Nanobody mutations against MraZ

A tryptophan, set on a helix near a leucine and several glutamates, marks this site on the target, the transcriptional regulator MraZ from Bacteroidales. Nothing here is assayed: all structures and effects on binding are a model's predictions.

Target sequence: MVRFYGTASGKVDDKGRIVLPAAFRDAMVRGGAENMTLIVKMNVQQCCIDLFPAEEWERRSEKVLDNIDPELNAGDAMFWTKYNDGVSTLVPDGKLGRLSIPSELLASAGITKEVVFGGVGYKLQIWNPETRKASLLSEEEFKQTALRLSERK

Starting nanobody: QVQLQQSGGGLVQAGGSLRLSCAASGRTFSYRSMGWFRQAPGKEREFVGGITSGGGSTTYADSVRGRFTISRDDAKATVYLQMNSLKPEDTAVYYCATRFGYPSDWSENNFFIWGQGTQVTVSS

Backbone model:
Amino acid sequence: MVRFYGTASGKVDDKGRIVLPAAFRDAMVRGGAENMTLIVKMNVQQCCIDLFPAEEWERRSEKVLDNIDPELNAGDAMFWTKYNDGVSTLVPDGKLGRLSIPSELLASAGITKEVVFGGVGYKLQIWNPETRKASLLSEEEFKQTALRLSERK
Amino acid sequence: QVQLQQSGGGLVQAGGSLRLSCAASGRTFSYRSMGWFRQAPGKEREFVGGITSGGGSTTYADSVRGRFTISRDDAKATVYLQMNSLKPEDTAVYYCATRFGYPSDWSENNFFIWGQGTQVTVSS
Repeated sequence: MVRFYGTASGKVDDKGRIVLPAAFRDAMVRGGAENMTLIVKMNVQQCCIDLFPAEEWERRSEKVLDNIDPELNAGDAMFWTKYNDGVSTLVPDGKLGRLSIPSELLASAGITKEVVFGGVGYKLQIWNPETRKASLLSEEEFKQTALRLSERK
Repeated sequence: QVQLQQSGGGLVQAGGSLRLSCAASGRTFSYRSMGWFRQAPGKEREFVGGITSGGGSTTYADSVRGRFTISRDDAKATVYLQMNSLKPEDTAVYYCATRFGYPSDWSENNFFIWGQGTQVTVSS
């Protein structure tokens, strides 16, 4: 099972490629990722790029399908179509492990040169550094959220 | 997760026919696109043909178009590859593969779950 934790900085080269940091490539190998395939998509809520191991994408897709009824519900059918539409794949290239990110995704995420990779367990995220910094909870917000979660039982 | 079990195959003379089957476990088959790939000794795995979820579209590699037909039976959760007019160059291990939804292209890296492979040998 592939798991991504921690952060790493990177840069987009003049051909739109980004080296997948060694720690994350190693995590894919340790997790048994076949063919090193990553599912790439835009995270619509956070304005970052999500990268999923292929097996995790399969698992998530099954969970989504369990919670909808595309055969009997037109809204669910349209959602399922959109959920799967335009999902594309990346395989890190060569010995350097570069990812050729589609330019439209880089643009949508506001990425020009600098990036931050963020591992969130089941997926890896690629961010514009300033966007990520603005999206993180402050220390106080984190403490308040942790308190609310501990009070929910 | 879904598992793919392949069957069929074997030895056949040139000009003959075979039908390969690939059965999927679980109940997600109707939401999946299915692809057939093959790998001859010493060669890279190549696309043979595919069928989209819901069965609305089939696509074939030029080398097999007109000779091979893909069909699916969602009630049996099975995809078939009917191979007619077989040639010695069709000799390979044949693999079925699957994903949810529609692939953006029929390359092997767009398919995430693979069957075990079935040998097809065509003698001259």

Numbering is sequential along each chain and follows no antibody scheme. That tryptophan is MraZ W80, and the nanobody reaches it with both its CDR1 and CDR3 loops. Each variant is made from, and compared with, the parent, meaning the best design so far.

1. What does Y31I in CDR1 do? The variant ranks far worse and is dropped. The parent's tyrosine lies against target L65, P70 and W80 and hydrogen-bonds to E71. With isoleucine, the model cannot place the nanobody reliably. Isoleucine branches right beside the backbone, a shape that may fit this position poorly.

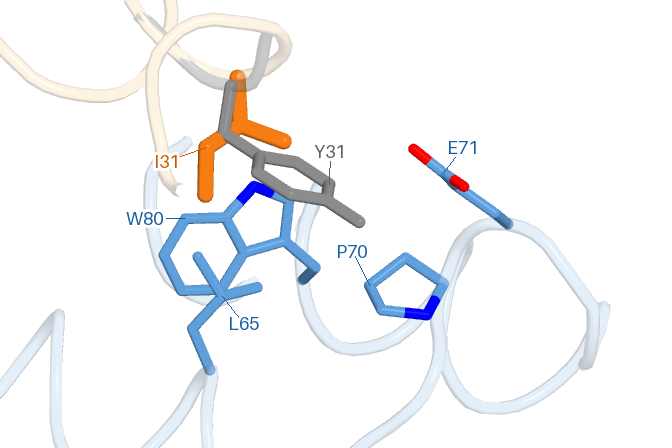
Y31I laid onto the parent's pose, with the old side chain gray, the new one orange, and target L65, P70, E71 and W80 blue. Each close-up shows one of several predicted models, with close polar atoms joined by dashes; a bond that most other predictions lack is treated as absent in the text.

2. How do Y31R and R32N in CDR1 fare with F100Y in CDR3? Predicted binding is greatly reduced, and the parent stays. Besides losing the Y31 ring, the variant gives up R32, which forms salt bridges with target E58 and E62, and alters F100, which rests on those glutamates, S61, L65 and W80. No dependable pose emerges, and no single mutation can be blamed.

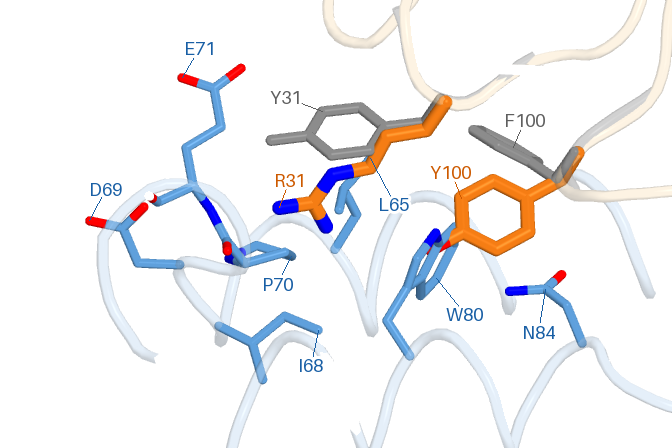
F100Y and Y31R laid onto the parent's pose, near target L65, P70, E71 and W80.

3. What follows from R27F in CDR1 with G101T and I113R in CDR3? This variant ranks far worse and is set aside. In the parent, R27 has no lasting contact, G101 grazes target N84, and I113 leans on target E58. An arginine near a glutamate looks attractive, but the variant's placement is too uncertain to show a salt bridge, and the contacts leave the loss unexplained.

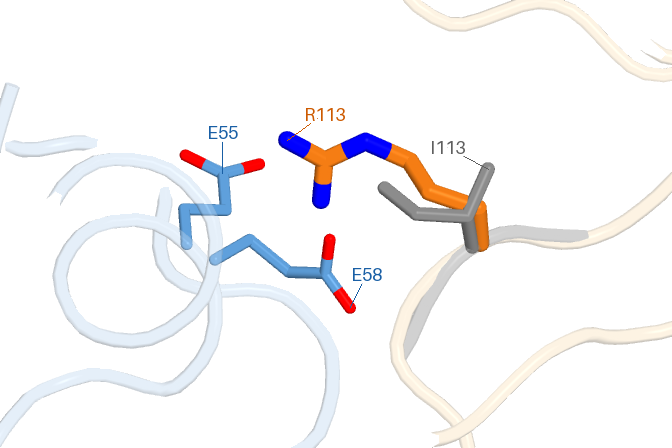
I113R laid onto the parent's pose, beside target E55 and E58.

4. What happens when T28Y and Y31L in CDR1 join F100Y in CDR3? Predicted binding is greatly improved, and this variant becomes the parent. Y28 keeps threonine's contact with target L65 and adds a hydrogen bond to D66. L31 sits against target L65, P70 and E71, giving up the W80 contact and the E71 hydrogen bond. Y100 retains phenylalanine's packing and hydrogen-bonds to target E62.

Elsewhere, nanobody Q1 meets target E55, while nanobody R99 and N109 gain hydrogen bonds to the backbones of target N84 and T89, respectively. Nanobody R32 loses its salt bridge to target E62, and F112 loses touch with target A54. Tyrosines plausibly suit a helix offering both nonpolar surface and carboxylates, but the credit belongs to the three mutations together.

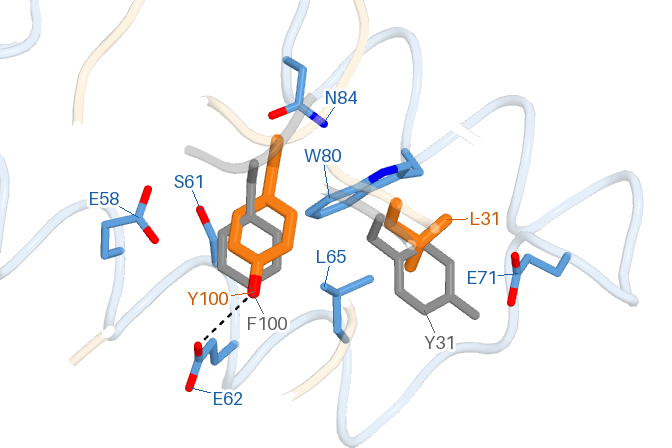
F100Y and Y31L among target E58, E62, L65, E71 and W80.

5. Where does L31I in CDR1 rank when combined with R99W and N110Q in CDR3? Far worse than the parent, which is kept. The mutations replace L31 on the target's L65 and P70 patch, the arginine that hydrogen-bonds to the backbone of target N84 and V87, and an asparagine that only brushes target V87 and S88. The model finds no convincing pose. Isoleucine at 31 is a suspect, given the first variant, but is not isolated here.

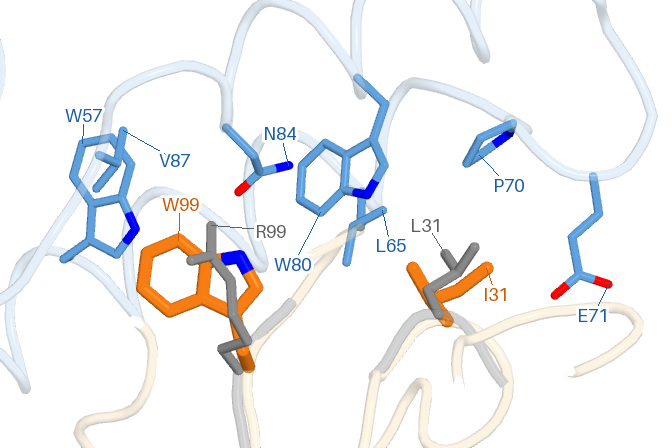
L31I and R99W with target L65, P70, W80, N84 and V87.

6. What is the effect of N110R in CDR3? Predicted binding is essentially unchanged, so N110 remains. Asparagine skims target V87 and S88, whereas arginine settles against S88. Since added length and charge matter so little, this side chain is probably peripheral.

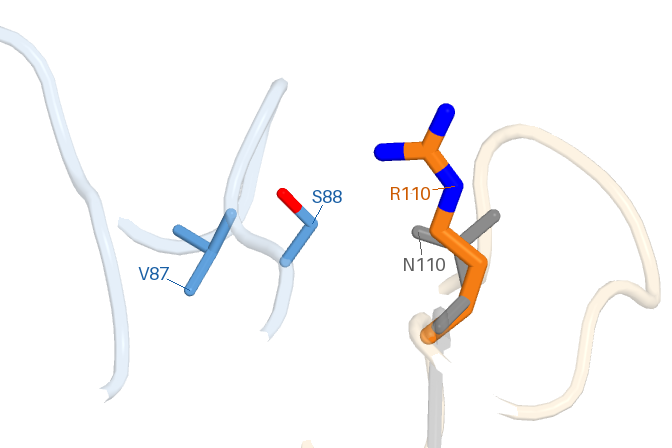
N110R beside target V87 and S88.

7. How does L31I in CDR1 do alongside R99F and I113H in CDR3? The variant ranks far worse and is discarded. Phenylalanine cannot supply R99's side-chain hydrogen bonding to the target backbone, and the other mutations alter residues resting on target L65, P70, E71 and E58. With no trustworthy pose the cause stays open, though all three variants carrying I31 so far fare badly.

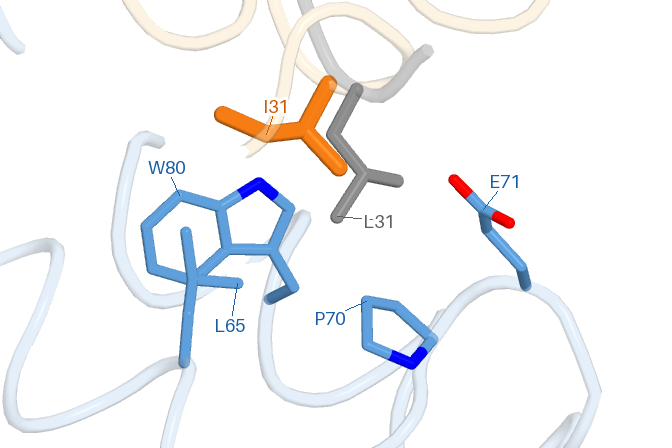
L31I with target L65, P70, E71 and W80.

8. What comes of Y28D in CDR1? Predicted binding is reduced, and Y28 stays. Aspartate still touches target L65 but loses the hydrogen bond to D66, while nanobody R27 gains a contact with target E62. A likely cost is the negative charge placed near the target's acidic E62 and D66.

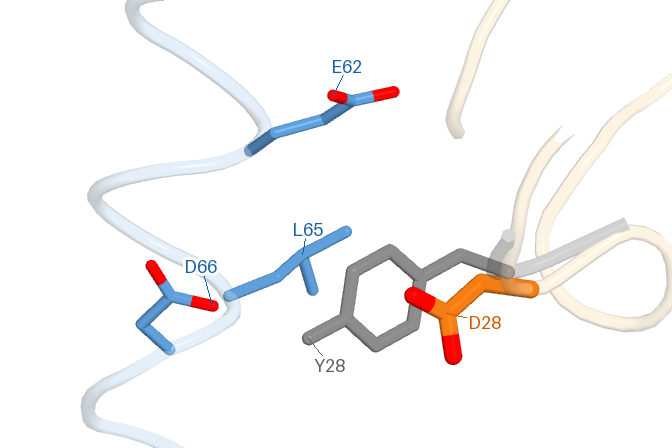
Y28D near target E62, L65 and D66.

9. How does N109E in CDR3 compare with the parent? It ranks far worse and is not kept. N109 holds the target strand at T89 through hydrogen bonds, including a backbone-to-backbone pairing, but glutamate makes only glancing contact with target T37 and T89. The pose shifts, parting nanobody Q1, L31 and R99 from target E55, E71 and N84, respectively. A backbone pairing can apparently depend on the side chain that accompanies it.

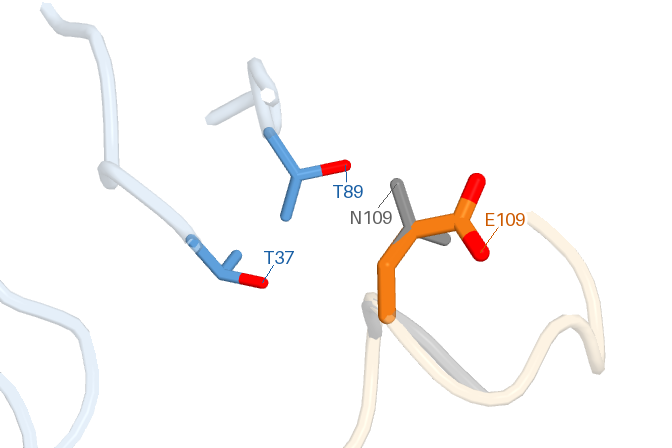
N109E near target T37 and T89, with the parent laid onto the new pose.

10. What does Y100R in CDR3 bring? A large reduction in predicted binding, so Y100 is retained. Tyrosine spreads across target E58, S61, E62, L65 and W80, while the arginine variant has no reliable placement. Although a positive charge might seem to suit the glutamates, the position more likely needs a ring against target L65 and W80.

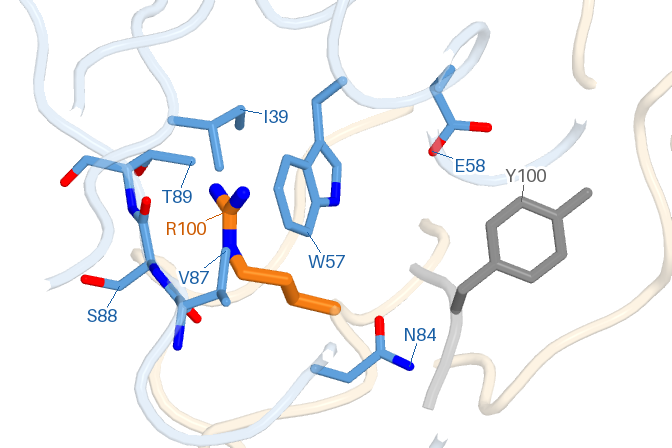
Y100R laid onto the parent's pose, with target W57, E58, N84 and V87.

11. How does F112W in CDR3 fare? It ranks better and is carried forward as the new parent. Phenylalanine contacts target I39, W57, V87, S88 and T89. Tryptophan keeps all but S88, reaches target A54 and E58, and hydrogen-bonds to E58. The larger ring seems to fill the space between helix and strands more fully, and its NH offers a donor that phenylalanine lacks.

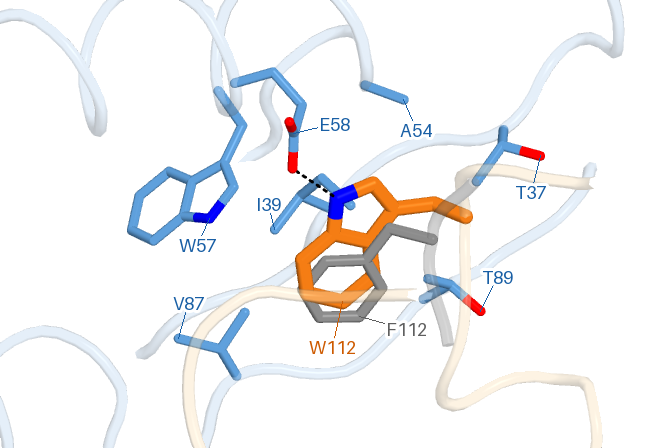
F112W among target I39, A54, W57, E58, V87 and T89.

12. What happens with L31S in CDR1? The variant ranks about level with the parent, which keeps L31. Serine holds on to target L65 and trades P70 and E71 for W80, while nanobody Y100 loses its packing and hydrogen bond with target E62. Bulk at 31 appears dispensable in this parent, which suggests that isoleucine's difficulty is one of shape.

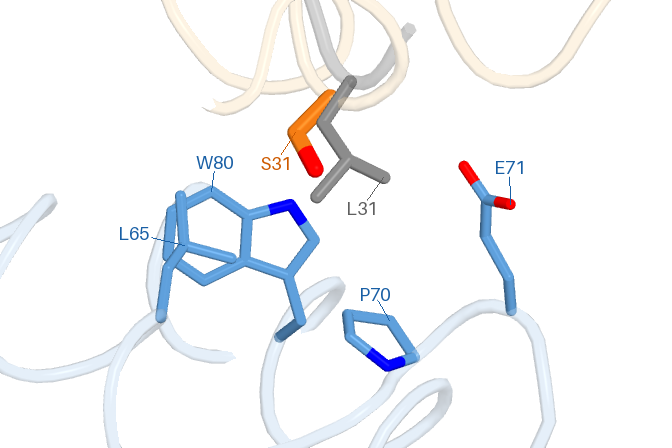
L31S with target L65, P70, E71 and W80.

13. Where does Y28K in CDR1 leave predicted binding? About unchanged, and Y28 is kept. Lysine lies against target L65 without the hydrogen bond to D66, and nanobody R27 gains one to the backbone of target E62. Both lysine and aspartate forgo the D66 bond, yet only aspartate ranks worse. That points to charge, although the two variants have different parents.

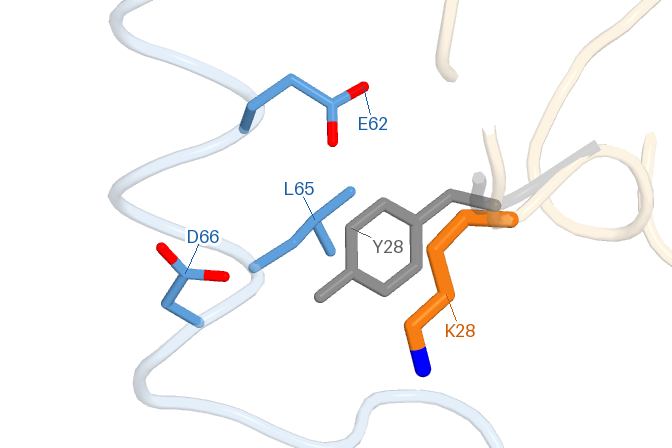
Y28K near target E62, L65 and D66.

14. What is the result of Y100W in CDR3? The ranking hardly moves, and the parent stands. Tryptophan covers the same target residues, E58, S61, E62, L65 and W80, with its hydrogen bond going to E58 instead of E62. Set beside Y100R, this suggests that an aromatic face matters more than a particular hydrogen-bond partner.

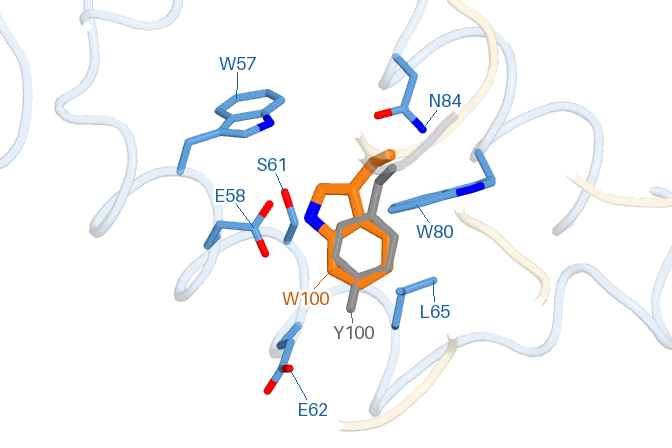
Y100W among target E58, S61, E62, L65 and W80.

15. How do Y28S and S30L in CDR1 combine with Y100F in CDR3? Predicted binding is sharply reduced, and none is adopted. S28 scarcely reaches target E62 and L65 and lacks the bond to D66. L30 rests on target E71, where serine makes a hydrogen bond, and nanobody L31 loses its E71 contact. F100 keeps most of the ring's packing but lets go of target E62. Losing several polar links at once may add up, though their shares cannot be separated.

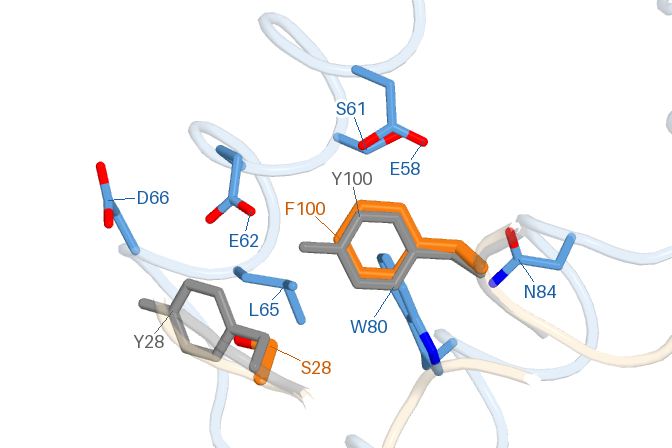
Y100F and Y28S with target E62, L65, D66 and W80.

16. What does R99Q in CDR3 do to the ranking? The variant ranks worse, so R99 remains. In this parent, arginine hydrogen-bonds to the backbone of target V87, whereas glutamine makes no persistent contact. Nanobody Y100 also loses its hold on target E62. Glutamine is probably too short to span the gap, and the change may unsettle the neighbouring ring.

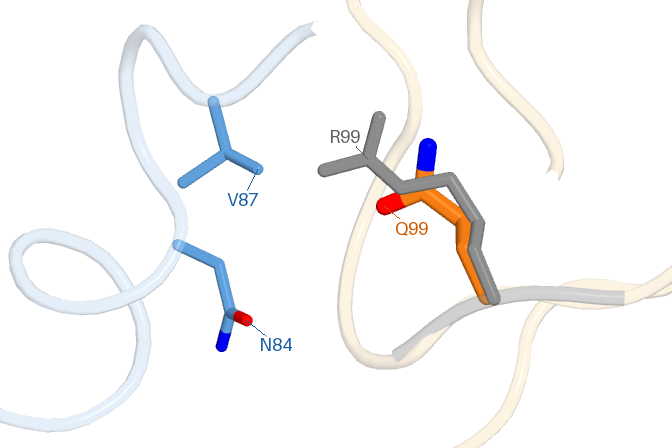
R99Q beside target N84 and V87.

17. What follows from W112P in CDR3? Predicted binding is greatly reduced, and W112 stays. Tryptophan nestles among target I39, A54, W57, E58, V87 and T89, but with proline the model settles on no credible pose. Proline removes the aromatic surface and the donor to target E58, and it constrains the backbone, any of which could contribute.

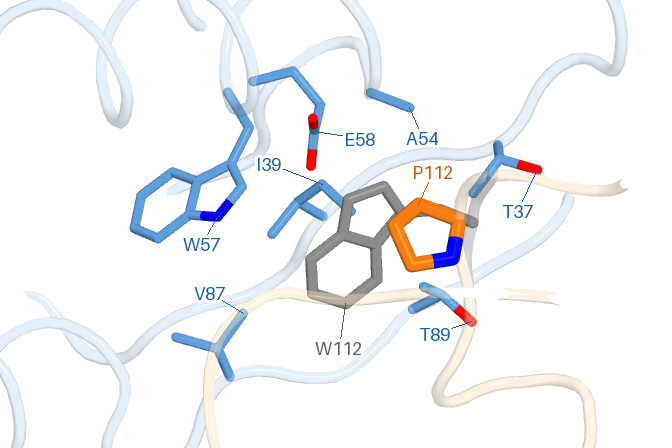
W112P laid onto the parent's pose, among target I39, W57, E58, V87 and T89.

The best design overall carries T28Y, Y31L, F100Y and F112W. It ranks far better than the start, and its interface is predicted with confidence.

Final sequence: QVQLQQSGGGLVQAGGSLRLSCAASGRYFSLRSMGWFRQAPGKEREFVGGITSGGGSTTYADSVRGRFTISRDDAKATVYLQMNSLKPEDTAVYYCATRYGYPSDWSENNFWIWGQGTQVTVSS

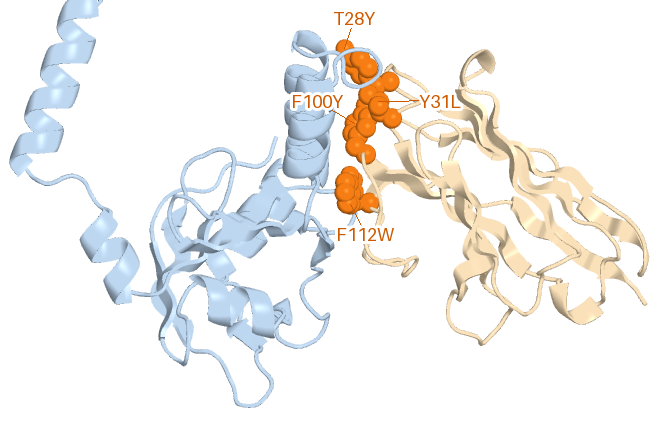
The whole final complex, with MraZ pale blue, the nanobody pale orange, and the side chains changed by T28Y, Y31L, F100Y and F112W as orange spheres.

Against MraZ, the predictions favor two aromatic anchors in CDR3, each able to donate a hydrogen bond to a glutamate. Position 100 takes tyrosine or tryptophan against target L65 and W80, and position 112 does best with tryptophan beside target I39, W57 and E58. Around them, the model prefers the long arginine at 99, reaching the backbone of target V87, and asparagine at 109, pairing with target T89.

In CDR1, the predictions favor a long side chain at 28, tyrosine or lysine, lying on target L65, and they accept leucine or serine at 31. The best design also has nanobody R27 and R32 in salt bridges with target D66 and E58, S30 hydrogen-bonded to target E71, and I113 of CDR3 against target E58, though none of these four is tested alone.

The changes to avoid, as modelled, are acidic residues at 28 or 109, isoleucine at 31, glutamine at 99, arginine at 100 and proline at 112. Acidic as this site is, no variant that introduces a positive residue improves predicted binding, so rings that combine packing with a hydrogen bond look like the better match.